The target was ribonuclease H from Nothobranchius.

Target sequence: MGLAACQHCSDDAIASVPPPSPPQTLLNHNHHYYDQSVCADLPTVYVDGSAFRHGPAPGAGVGVVWVDGDRRESQCYSLGERTSQFAEVAGIVIVLRGARDRGFRKLVICTDSDYTRLSFLCHLPSWKSNGFQTANRKPVKHEALFRACDILMTALDMHVYWRKVKGHSCAPSPEKELNDPGLF

Starting nanobody, numbered sequentially along the chain: QVQLVESGGGLVQPGGSLRLSCAASGFPTKIRRMAWFRQAPGKEREGVSWLAFYLDSTTYVDSVKDRFTISRHNANNTVYLQMNMLKPEDTAIYYCAATKYFGFRLKNSKDAYWGQGTQVTVSS

Predicted starting complex, target first:
């Protein structure tokens, strides 16, 4: 993992040695590690972004499953030819917009993507403070997607609890085009 | 038996105030949202204000923003609508709604329980 700046990015690493608190200007107000006592009474969304590199329809897509009590809603989105990491972060944009539309201000996002989860939990505060630059002073990969997420969450004071899960497929539903030309 | 009981309606002069209340009882599961809707004569029912219980988050339709305040009693499932600076345009039957779901949709009756309504009349 090229995320050496964060000392508490793993749930396993938290249990043995408490990490130092970040400076208050770098506190991660909107992103939280999974916490069963809080998350048991929150709506949940499963998101899976993936890319298909070979076959008759190469490209990337996002599967989403919303869970609200006994209700389930599933969607799949086509992204065109993109990387799997692009699809994973684009999936977060999709679910945050879905949360806005459902009136959720707190939710659990379940993902198998360490790249996505740790980017938001561990690196977003420093990226916001340095203009979204890596340690090499290059733009953060997928900066526009991360900025879109942050703008939306900040505007609505959304709170996400990140849960690491093993891979999930989207439920079979008609695919939807992602309807945001500015994002892609 | 699930019940939503509205009270506090009545006749008031323009510029006046009323406080509506809605007591929810008999719910077999946790209520996650409560809301006020209104229906004026000859108009469709419209949402007025929403309260998400877990978040203590409130939302208002633009026409009542800064005049109406939704709140709840912490110990039970009672919500209030404080209506200030009332106008003749606020005349309507006001309905309380409650749902067990985090998401709330006006047009899906399976998602919400509804009260019978309380009349608010604003006139000279």
């Amino acid at each position: 993992m090229g995320l050496a700046a964060c000392q508490h990015c793993s749930d396993d690493a938290i249990a043995s040695v408490p990490p130092p608190s970040p400076p208050q200007t770098l506190l991660n107000h909107n992103h939280h590690y999974y916490d069963q006592s809080v998350c048991a009474d929150l709506p949940t969304v499963y998101v899976d972004g993936s890319a298909f590199r070979h076959g008759p329809a190469p490209g990337a897509g996002v599967g989403v499953v919303w869970v609200d009590g006994d209700r389930r809603e599933s969607q799949c989105y086509s992204l065109g030819e993109r990387t799997s990491q692009f699809a994973e972060v684009a999936g977060i944009v999709i679910v945050l917009r879905g949360a806005r539309d459902r009136g959720f201000r707190k939710l659990v996002i379940c993902t198998d993507s360490d790249y996505t989860r740790l980017s938001f939990l561990c690196h977003l505060p420093s990226w916001k403070s340095n203009g979204f630059q890596t340690a090499n002073r290059k733009p953060v990969k997928h900066e526009a997607l991360f900025r879109a997420c942050d703008i939306l969450m900040t505007a609505l004071d959304m709170h996400v609890y990140w849960r690491k899960v093993k891979g999930h497929s989207c439920a079979p539903s008609p695919e939807k085009e992602l309807n945001d030309p500015g994002l892609f | 038996q699930v019940q939503l009981v509205e009270s506090g309606g009545g006749l008031v002069q323009p510029g006046g105030s009323l406080r509506l209340s809605c007591a929810a009882s008999g719910f077999p599961t946790k209520i996650r949202r409560m809301a006020w809707f209104r229906q004026a004569p000859g108009k469709e029912r419209e949402g007025v204000s929403w309260l998400a219980f877990y978040l203590d988050s409130t939302t208002y339709v633009d026409s009542v923003k800064d005049r109406f305040t939704i709140s709840r009693h912490n110990a039970n499932n009672t919500v209030y609508l404080q209506m200030n600076m009332l106008k003749p345009e606020d005349t309507a039957i006001y309905y309380c709604a409650a749902t067990k779901y985090f998401g709330f949709r006006l047009k899906n009756s399976k998602d919400a329980y509804w009260g019978q309504g309380t009349q608010v009349t604003v006139s000279s």

All structures and effects on binding described here were computed, and none was measured.

The first mutant, L55D+K107D, was predicted to bind better than the starting nanobody and became the parent. The starting design could not be placed reliably on the target, whereas now D55, in CDR2, lay against target K106. D107, in CDR3, found no lasting partner. Both swaps made the binder more negative, which may have suited a site containing several arginines and a lysine, but their contributions could not be separated.

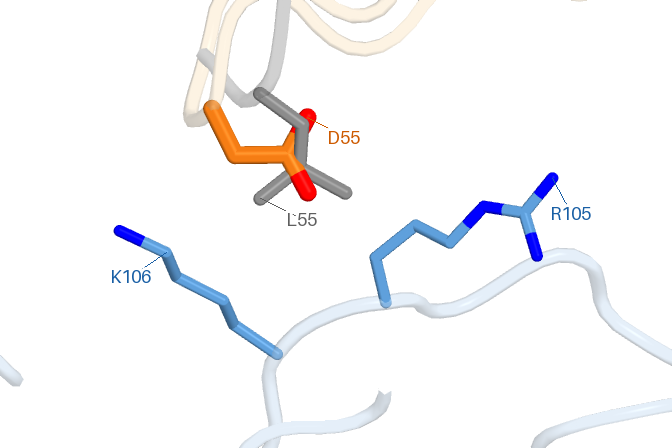
L55D near target R105 and K106, with the old side chain in gray, the new one in orange and target residues in blue. Throughout, dashed lines are the polar contacts of just the one model drawn; the text goes by what most predictions agree on, which may be fewer bonds.

Y54G+F102A was expected to reduce affinity, so the parent stayed. In CDR2, Y54 had rested on target P43, and glycine lost that contact. The binder's F102, in CDR3, had spread across target D41, L42, P43, D68 and F104, while alanine kept only P43 and the backbone hydrogen bond to D68. Binder R32 also traded its salt bridge with target D41 for a hydrogen bond to that residue's backbone. Removing both rings probably left a partly nonpolar patch poorly covered.

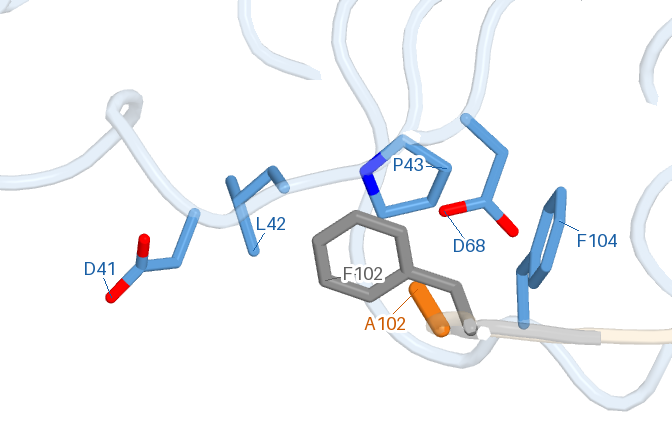
F102A with target D41, L42, P43, D68 and F104.

With Y54F alone, computed binding went up, and the swap was carried forward. The ring still met target P43 and now reached target F104 too. Binder R33 gained a hydrogen bond to the backbone of target R102, and binder D55 settled against target R105 and bonded to its backbone. The only chemical change was the loss of a hydroxyl, suggesting that a wholly nonpolar ring sat more comfortably here and let nearby polar groups align.

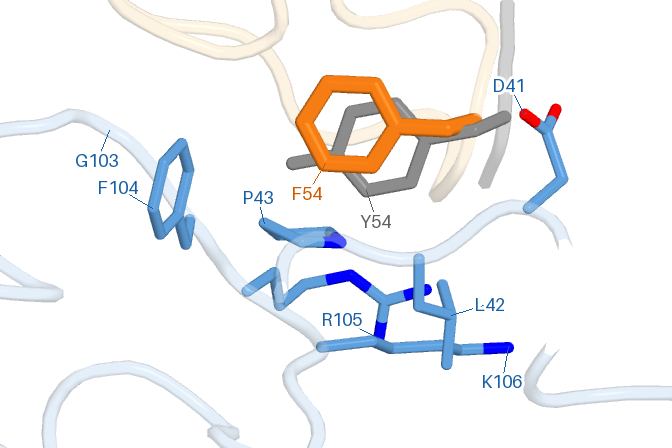
Y54F with target D41, L42, P43, G103, F104, R105 and K106.

D55Y+D111Y was strongly disfavored by the calculation. In the parent, D55 had hydrogen-bonded to the backbone of target R105 and K106, and D111, in CDR3, had formed a salt bridge with target R71. The mutant had no dependable binding position. Bulky, neutral tyrosines presumably could not stand in for small acidic side chains beside these basic residues, though either swap might have been the main cause.

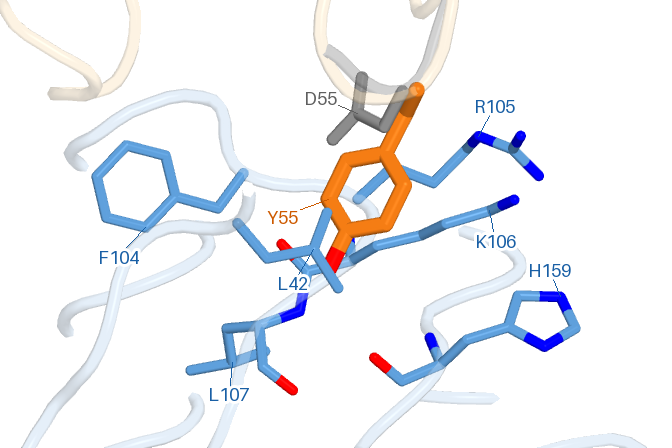
D55Y, laid onto the parent's pose, near target L42, F104, R105, K106, L107 and H159.

The F54I+G103T mutant was expected to be a weaker binder. Isoleucine touched target D41 and L42 instead of P43 and F104, and neighboring D55 lost hydrogen bonds to the backbone of target R105 and K106. In CDR3, T103 kept the glycine's backbone bond to target D68 and added one to R71, but the binder's R105 now lay against that same arginine. The disturbed CDR2 contacts and the meeting of positive charges were both plausible costs.

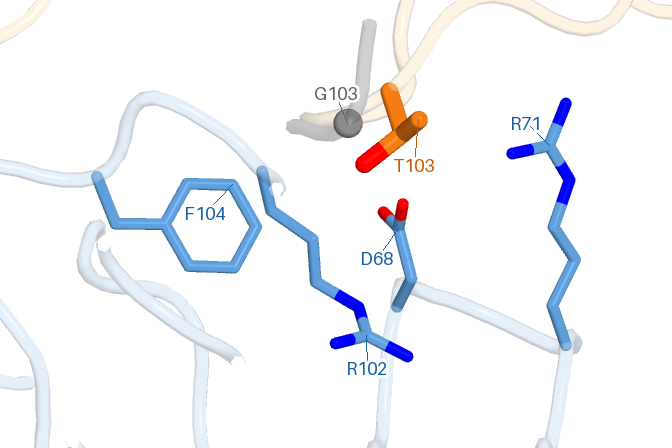
G103T with target D68, R71, R102 and F104.

T29S+R105I was predicted to bind much better and became the new parent. Neither binder position, 29 in CDR1 or 105 in CDR3, held a steady contact before or after. The gains appeared elsewhere, as binder K30 settled against target D41 and binder S57 bonded to the backbone of target G103. Removing an arginine might have eased repulsion from the target's basic residues, but the contacts did not explain the size of the gain or show which swap produced it.

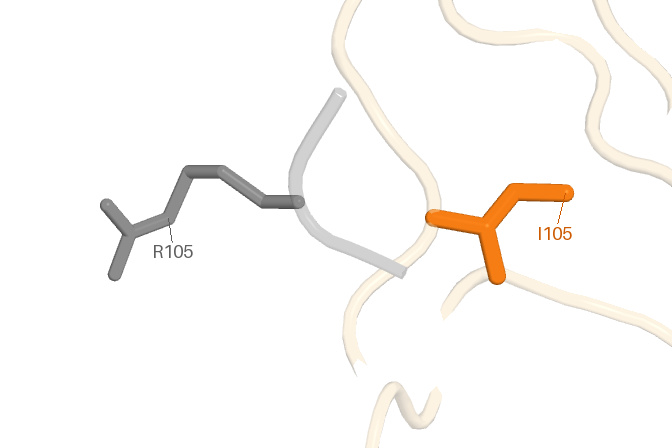
R105I, with no target residue close enough to be drawn.

Computed binding fell sharply with F54Y+D111S. Tyrosine kept target P43 but lost target F104, reversing the earlier gain at this position, and serine gave up the salt bridge with target R71. Binder R33, D55 and S57 each lost a hydrogen bond to the target loop running from R102 to R105. The hydroxyl probably unsettled that loop's contacts, with the missing charge a possible further cost.

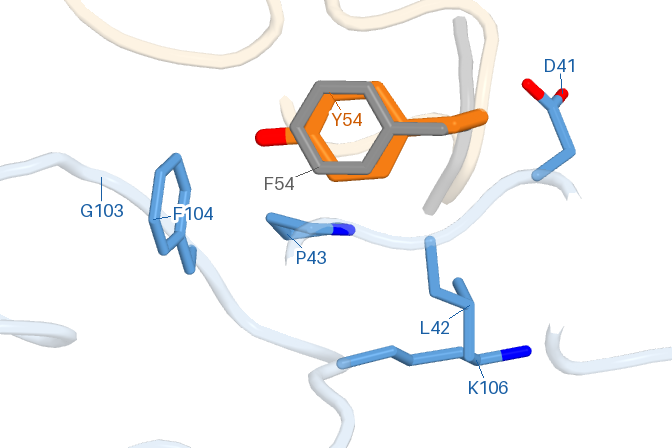
F54Y with target D41, L42, P43, G103, F104 and K106.

S57P+F102D was expected to reduce affinity greatly. The parent's S57, in CDR2, had bonded to the backbone of target G103 and leaned on target R105, while its F102 covered the patch around target P43. The mutant could not be positioned with any certainty. Proline has no hydrogen to donate to such a bond, and aspartate would bring negative charge close to target D41 and D68, so both swaps were suspect.

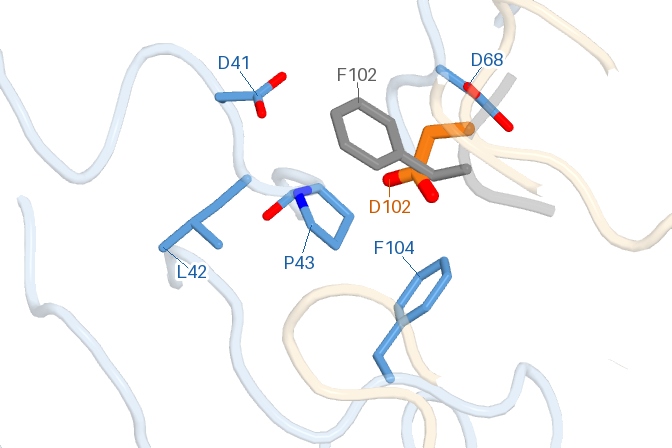
F102D, laid onto the parent's pose, with target D41, L42, P43, D68 and F104.

K30V+F102D was also predicted to bind far worse, again without a reliable pose. Valine could not reproduce the salt bridge from K30, in CDR1, to target D41. The recurrence of this result pointed toward aspartate being a poor replacement for the binder's F102, although that swap was never tested alone.

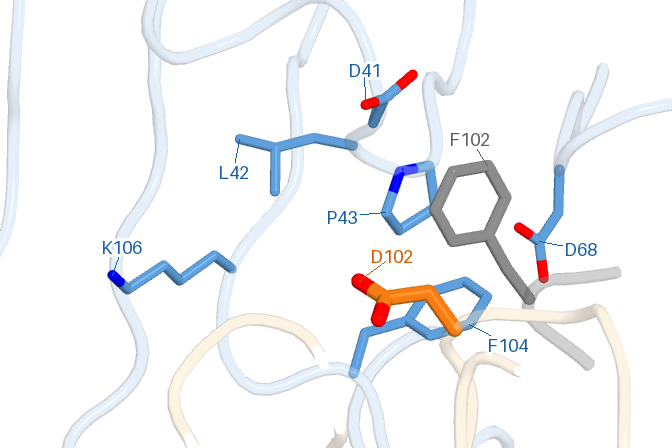
F102D with target D41, L42, P43, D68, F104 and K106.

The calculation heavily disfavored Y101G+G103T. The binder's Y101, in CDR3, had lain against target D68 and R71 and hydrogen-bonded to D70, while its G103 made a backbone bond to D68. No credible placement emerged for the mutant. Threonine at 103 had allowed a pose in an earlier parent, which made the missing tyrosine the likelier cause, though shifting a glycine along the loop could also have altered its shape.

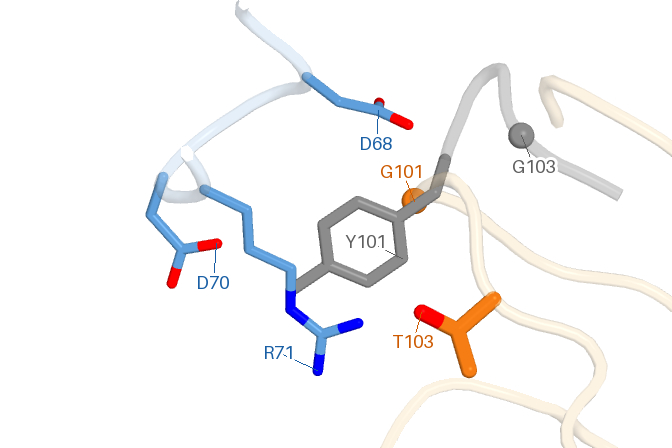
Y101G+G103T, laid onto the parent's pose, with target D68, D70 and R71.

The single swap D55S was expected to give a weaker binder. Serine still touched target K106 but lost target R105 and the hydrogen bonds to the backbone of both. Binder S57 also lost its bond to target G103. Being small and polar was apparently not enough here. The carboxylate probably mattered because it accepts hydrogen bonds well and complements the basic side chains nearby.

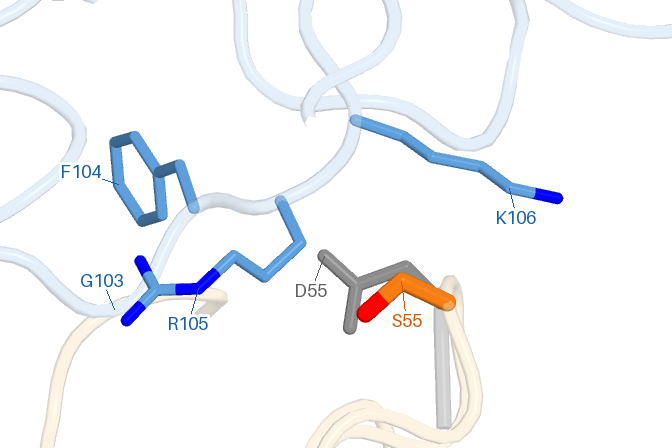
D55S with target G103, F104, R105 and K106.

For Y101L+D111Y, computed binding went down steeply. Leucine preserved the contacts with target D68 and R71 but could not hydrogen-bond to D70. Tyrosine at 111 made no persistent contact, so the salt bridge to target R71 disappeared, and binder K110 ended up near that arginine. Nonpolar contact alone seemed insufficient on this charged part of the target.

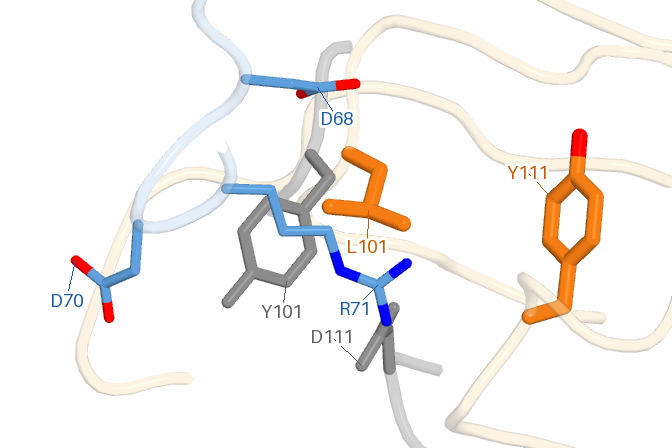
Y101L+D111Y with target D68, D70 and R71.

R32L+F54I was expected to be a much weaker binder. Leucine in CDR1 lost the arginine's salt bridge to target D41, and binder K30 lost its own as well. Isoleucine only grazed target D41 and L42, once more missing P43 and F104. The binder's F104 gained contacts with target D101 and R102, but these apparently could not make up for the loss of charge pairing and aromatic contact.

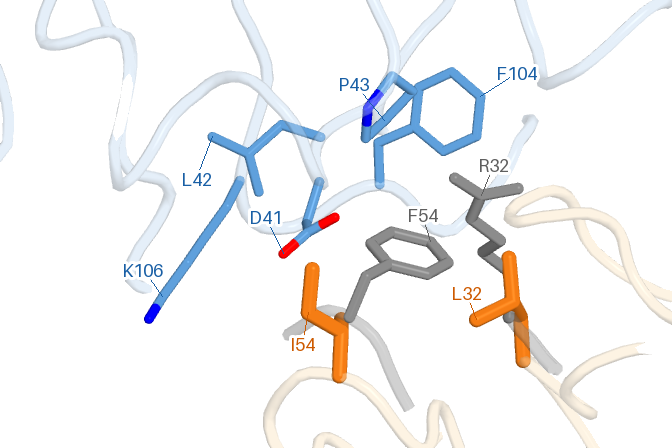
R32L+F54I with target D41, L42, P43, F104 and K106.

F54Y+Y101H was predicted to bind worse than the parent. Histidine kept the tyrosine's contacts with target D68, D70 and R71, including the hydrogen bond, and binder K100 gained a salt bridge to D70. Tyrosine at 54 again lost target F104, while binder R33 and D55 lost bonds to the target's backbone. This repeated pattern suggested that F54Y was the main cost, although the effect of histidine alone remained unknown.

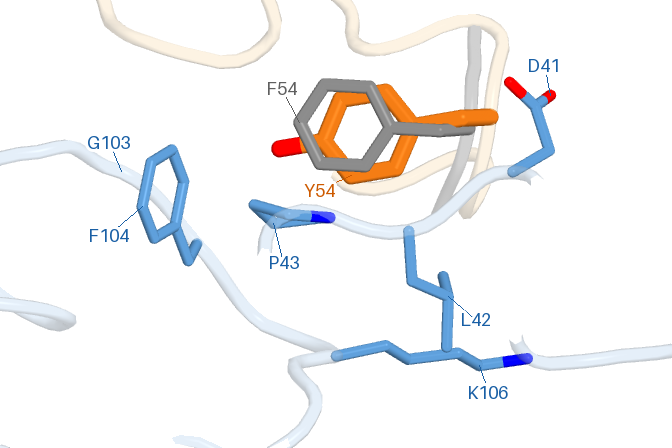
F54Y with target D41, L42, P43, G103, F104 and K106.

A large drop in computed binding followed F102N+D111G. Asparagine still touched target P43 and F104 and added hydrogen bonds to D68 and the backbone of D41, but it no longer reached L42. Glycine removed the salt bridge to target R71, and binder F54 slid from target P43 toward L42. The new polar bonds seemingly did not compensate for losing a broad ring and a charge pair together.

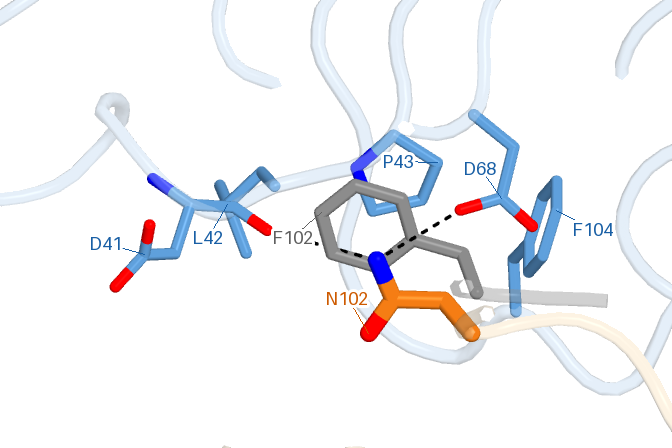
F102N with target D41, L42, P43, D68 and F104.

R33A+D55N was strongly disfavored, and its position on the target was uncertain. R33, in CDR1, had hydrogen-bonded to the backbone of target R102 and G103, which an alanine side chain cannot do. Asparagine retained the size of D55 without its charge. Both swaps affected contacts with the same target loop, so the result hinted at that loop's importance without showing whether asparagine alone would be tolerated.

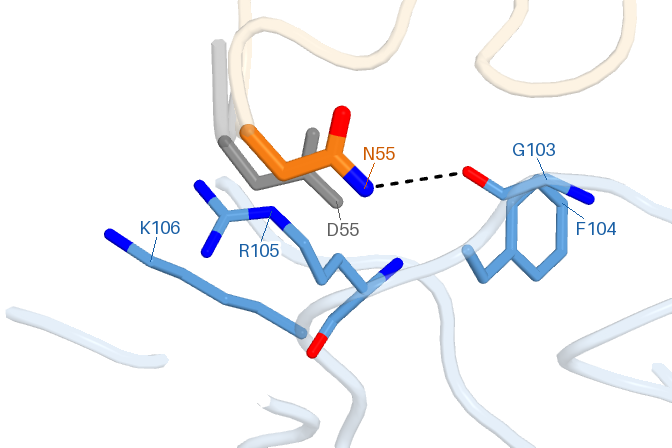
D55N with target G103, F104, R105 and K106.

S57Y+F102V was expected to reduce affinity substantially. Tyrosine lay along target G103, F104 and R105 but lacked the serine's hydrogen bond, and binder D55 lost some of its hold on target R105. Valine kept target P43 and D68 while giving up D41, L42 and F104. Position 57 may have been too crowded and position 102 underfilled.

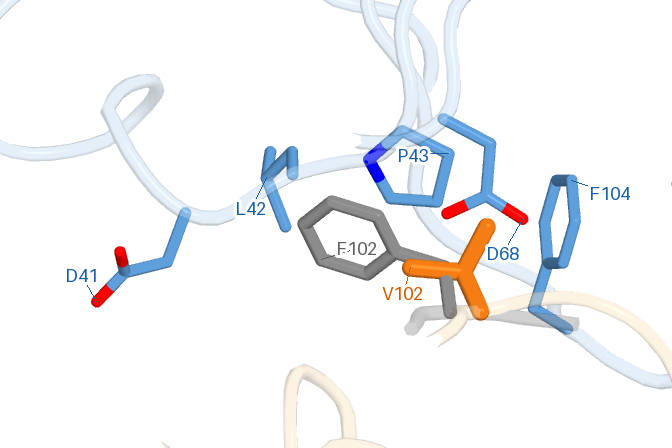
F102V with target D41, L42, P43, D68 and F104.

D55L+F104I was predicted to bind far worse and yielded no trustworthy pose. The binder's F104, in CDR3, had rested against target R102 and G103, and isoleucine offered no flat ring for that surface. Leucine at 55, the starting residue, removed the carboxylate again. That fitted the other losses at this position, but the share due to F104I was unresolved.

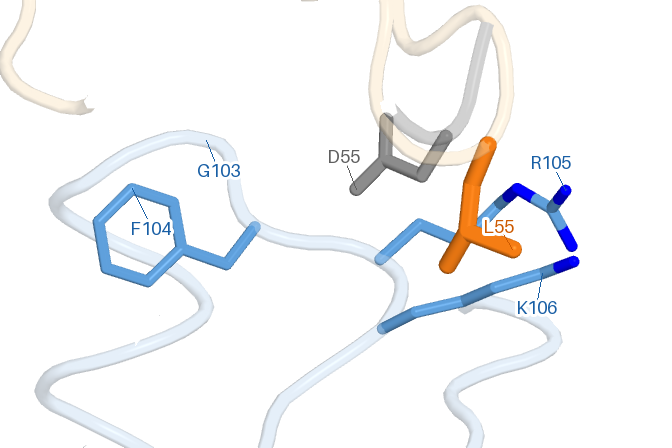
D55L, laid onto the parent's pose, with target G103, F104, R105 and K106.

The best design overall was therefore the T29S+R105I mutant, which differed from the start by T29S+Y54F+L55D+R105I+K107D. It had a confidently modelled interface and was predicted to bind far better than the starting nanobody.

Final sequence: QVQLVESGGGLVQPGGSLRLSCAASGFPSKIRRMAWFRQAPGKEREGVSWLAFFDDSTTYVDSVKDRFTISRHNANNTVYLQMNMLKPEDTAIYYCAATKYFGFILDNSKDAYWGQGTQVTVSS

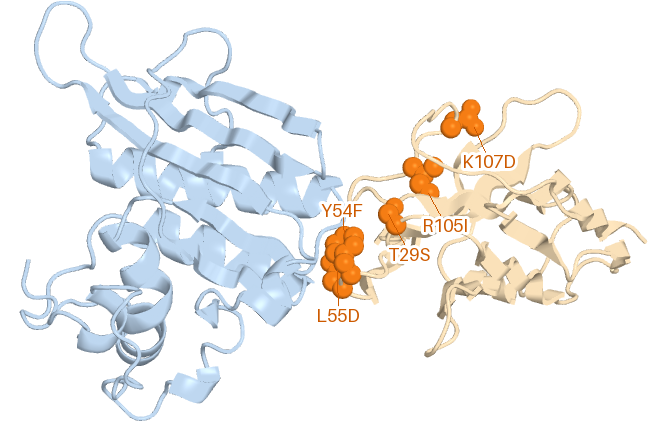
The final complex, with the target in pale blue, the binder in pale orange and side chains that differ from the start as orange spheres.

Against this target, the predictions favored aromatic rings surrounded by well-matched polar groups. Binder F54 and F102 covered the patch around target P43 and F104. Binder R33, D55 and S57 hydrogen-bonded to the backbone of the target stretch from R102 to K106, with binder F104 resting alongside. Basic side chains at binder positions 30 and 32 paired with target D41, and an acidic one at 111 with target R71. Position 101 appeared to suit a ring able to bond to target D70, while the backbone at 102 and 103 engaged target D68.

The clearest preferences, each tested alone, were phenylalanine over tyrosine at 54 and aspartate over serine at 55. Paired swaps argued less directly against smaller or polar residues at 102, proline or bulk at 57, and removing the charges at 30, 32, 33 or 111. The favored designs also shed positive charge at binder positions 105 and 107, away from direct contact, although neither change was isolated.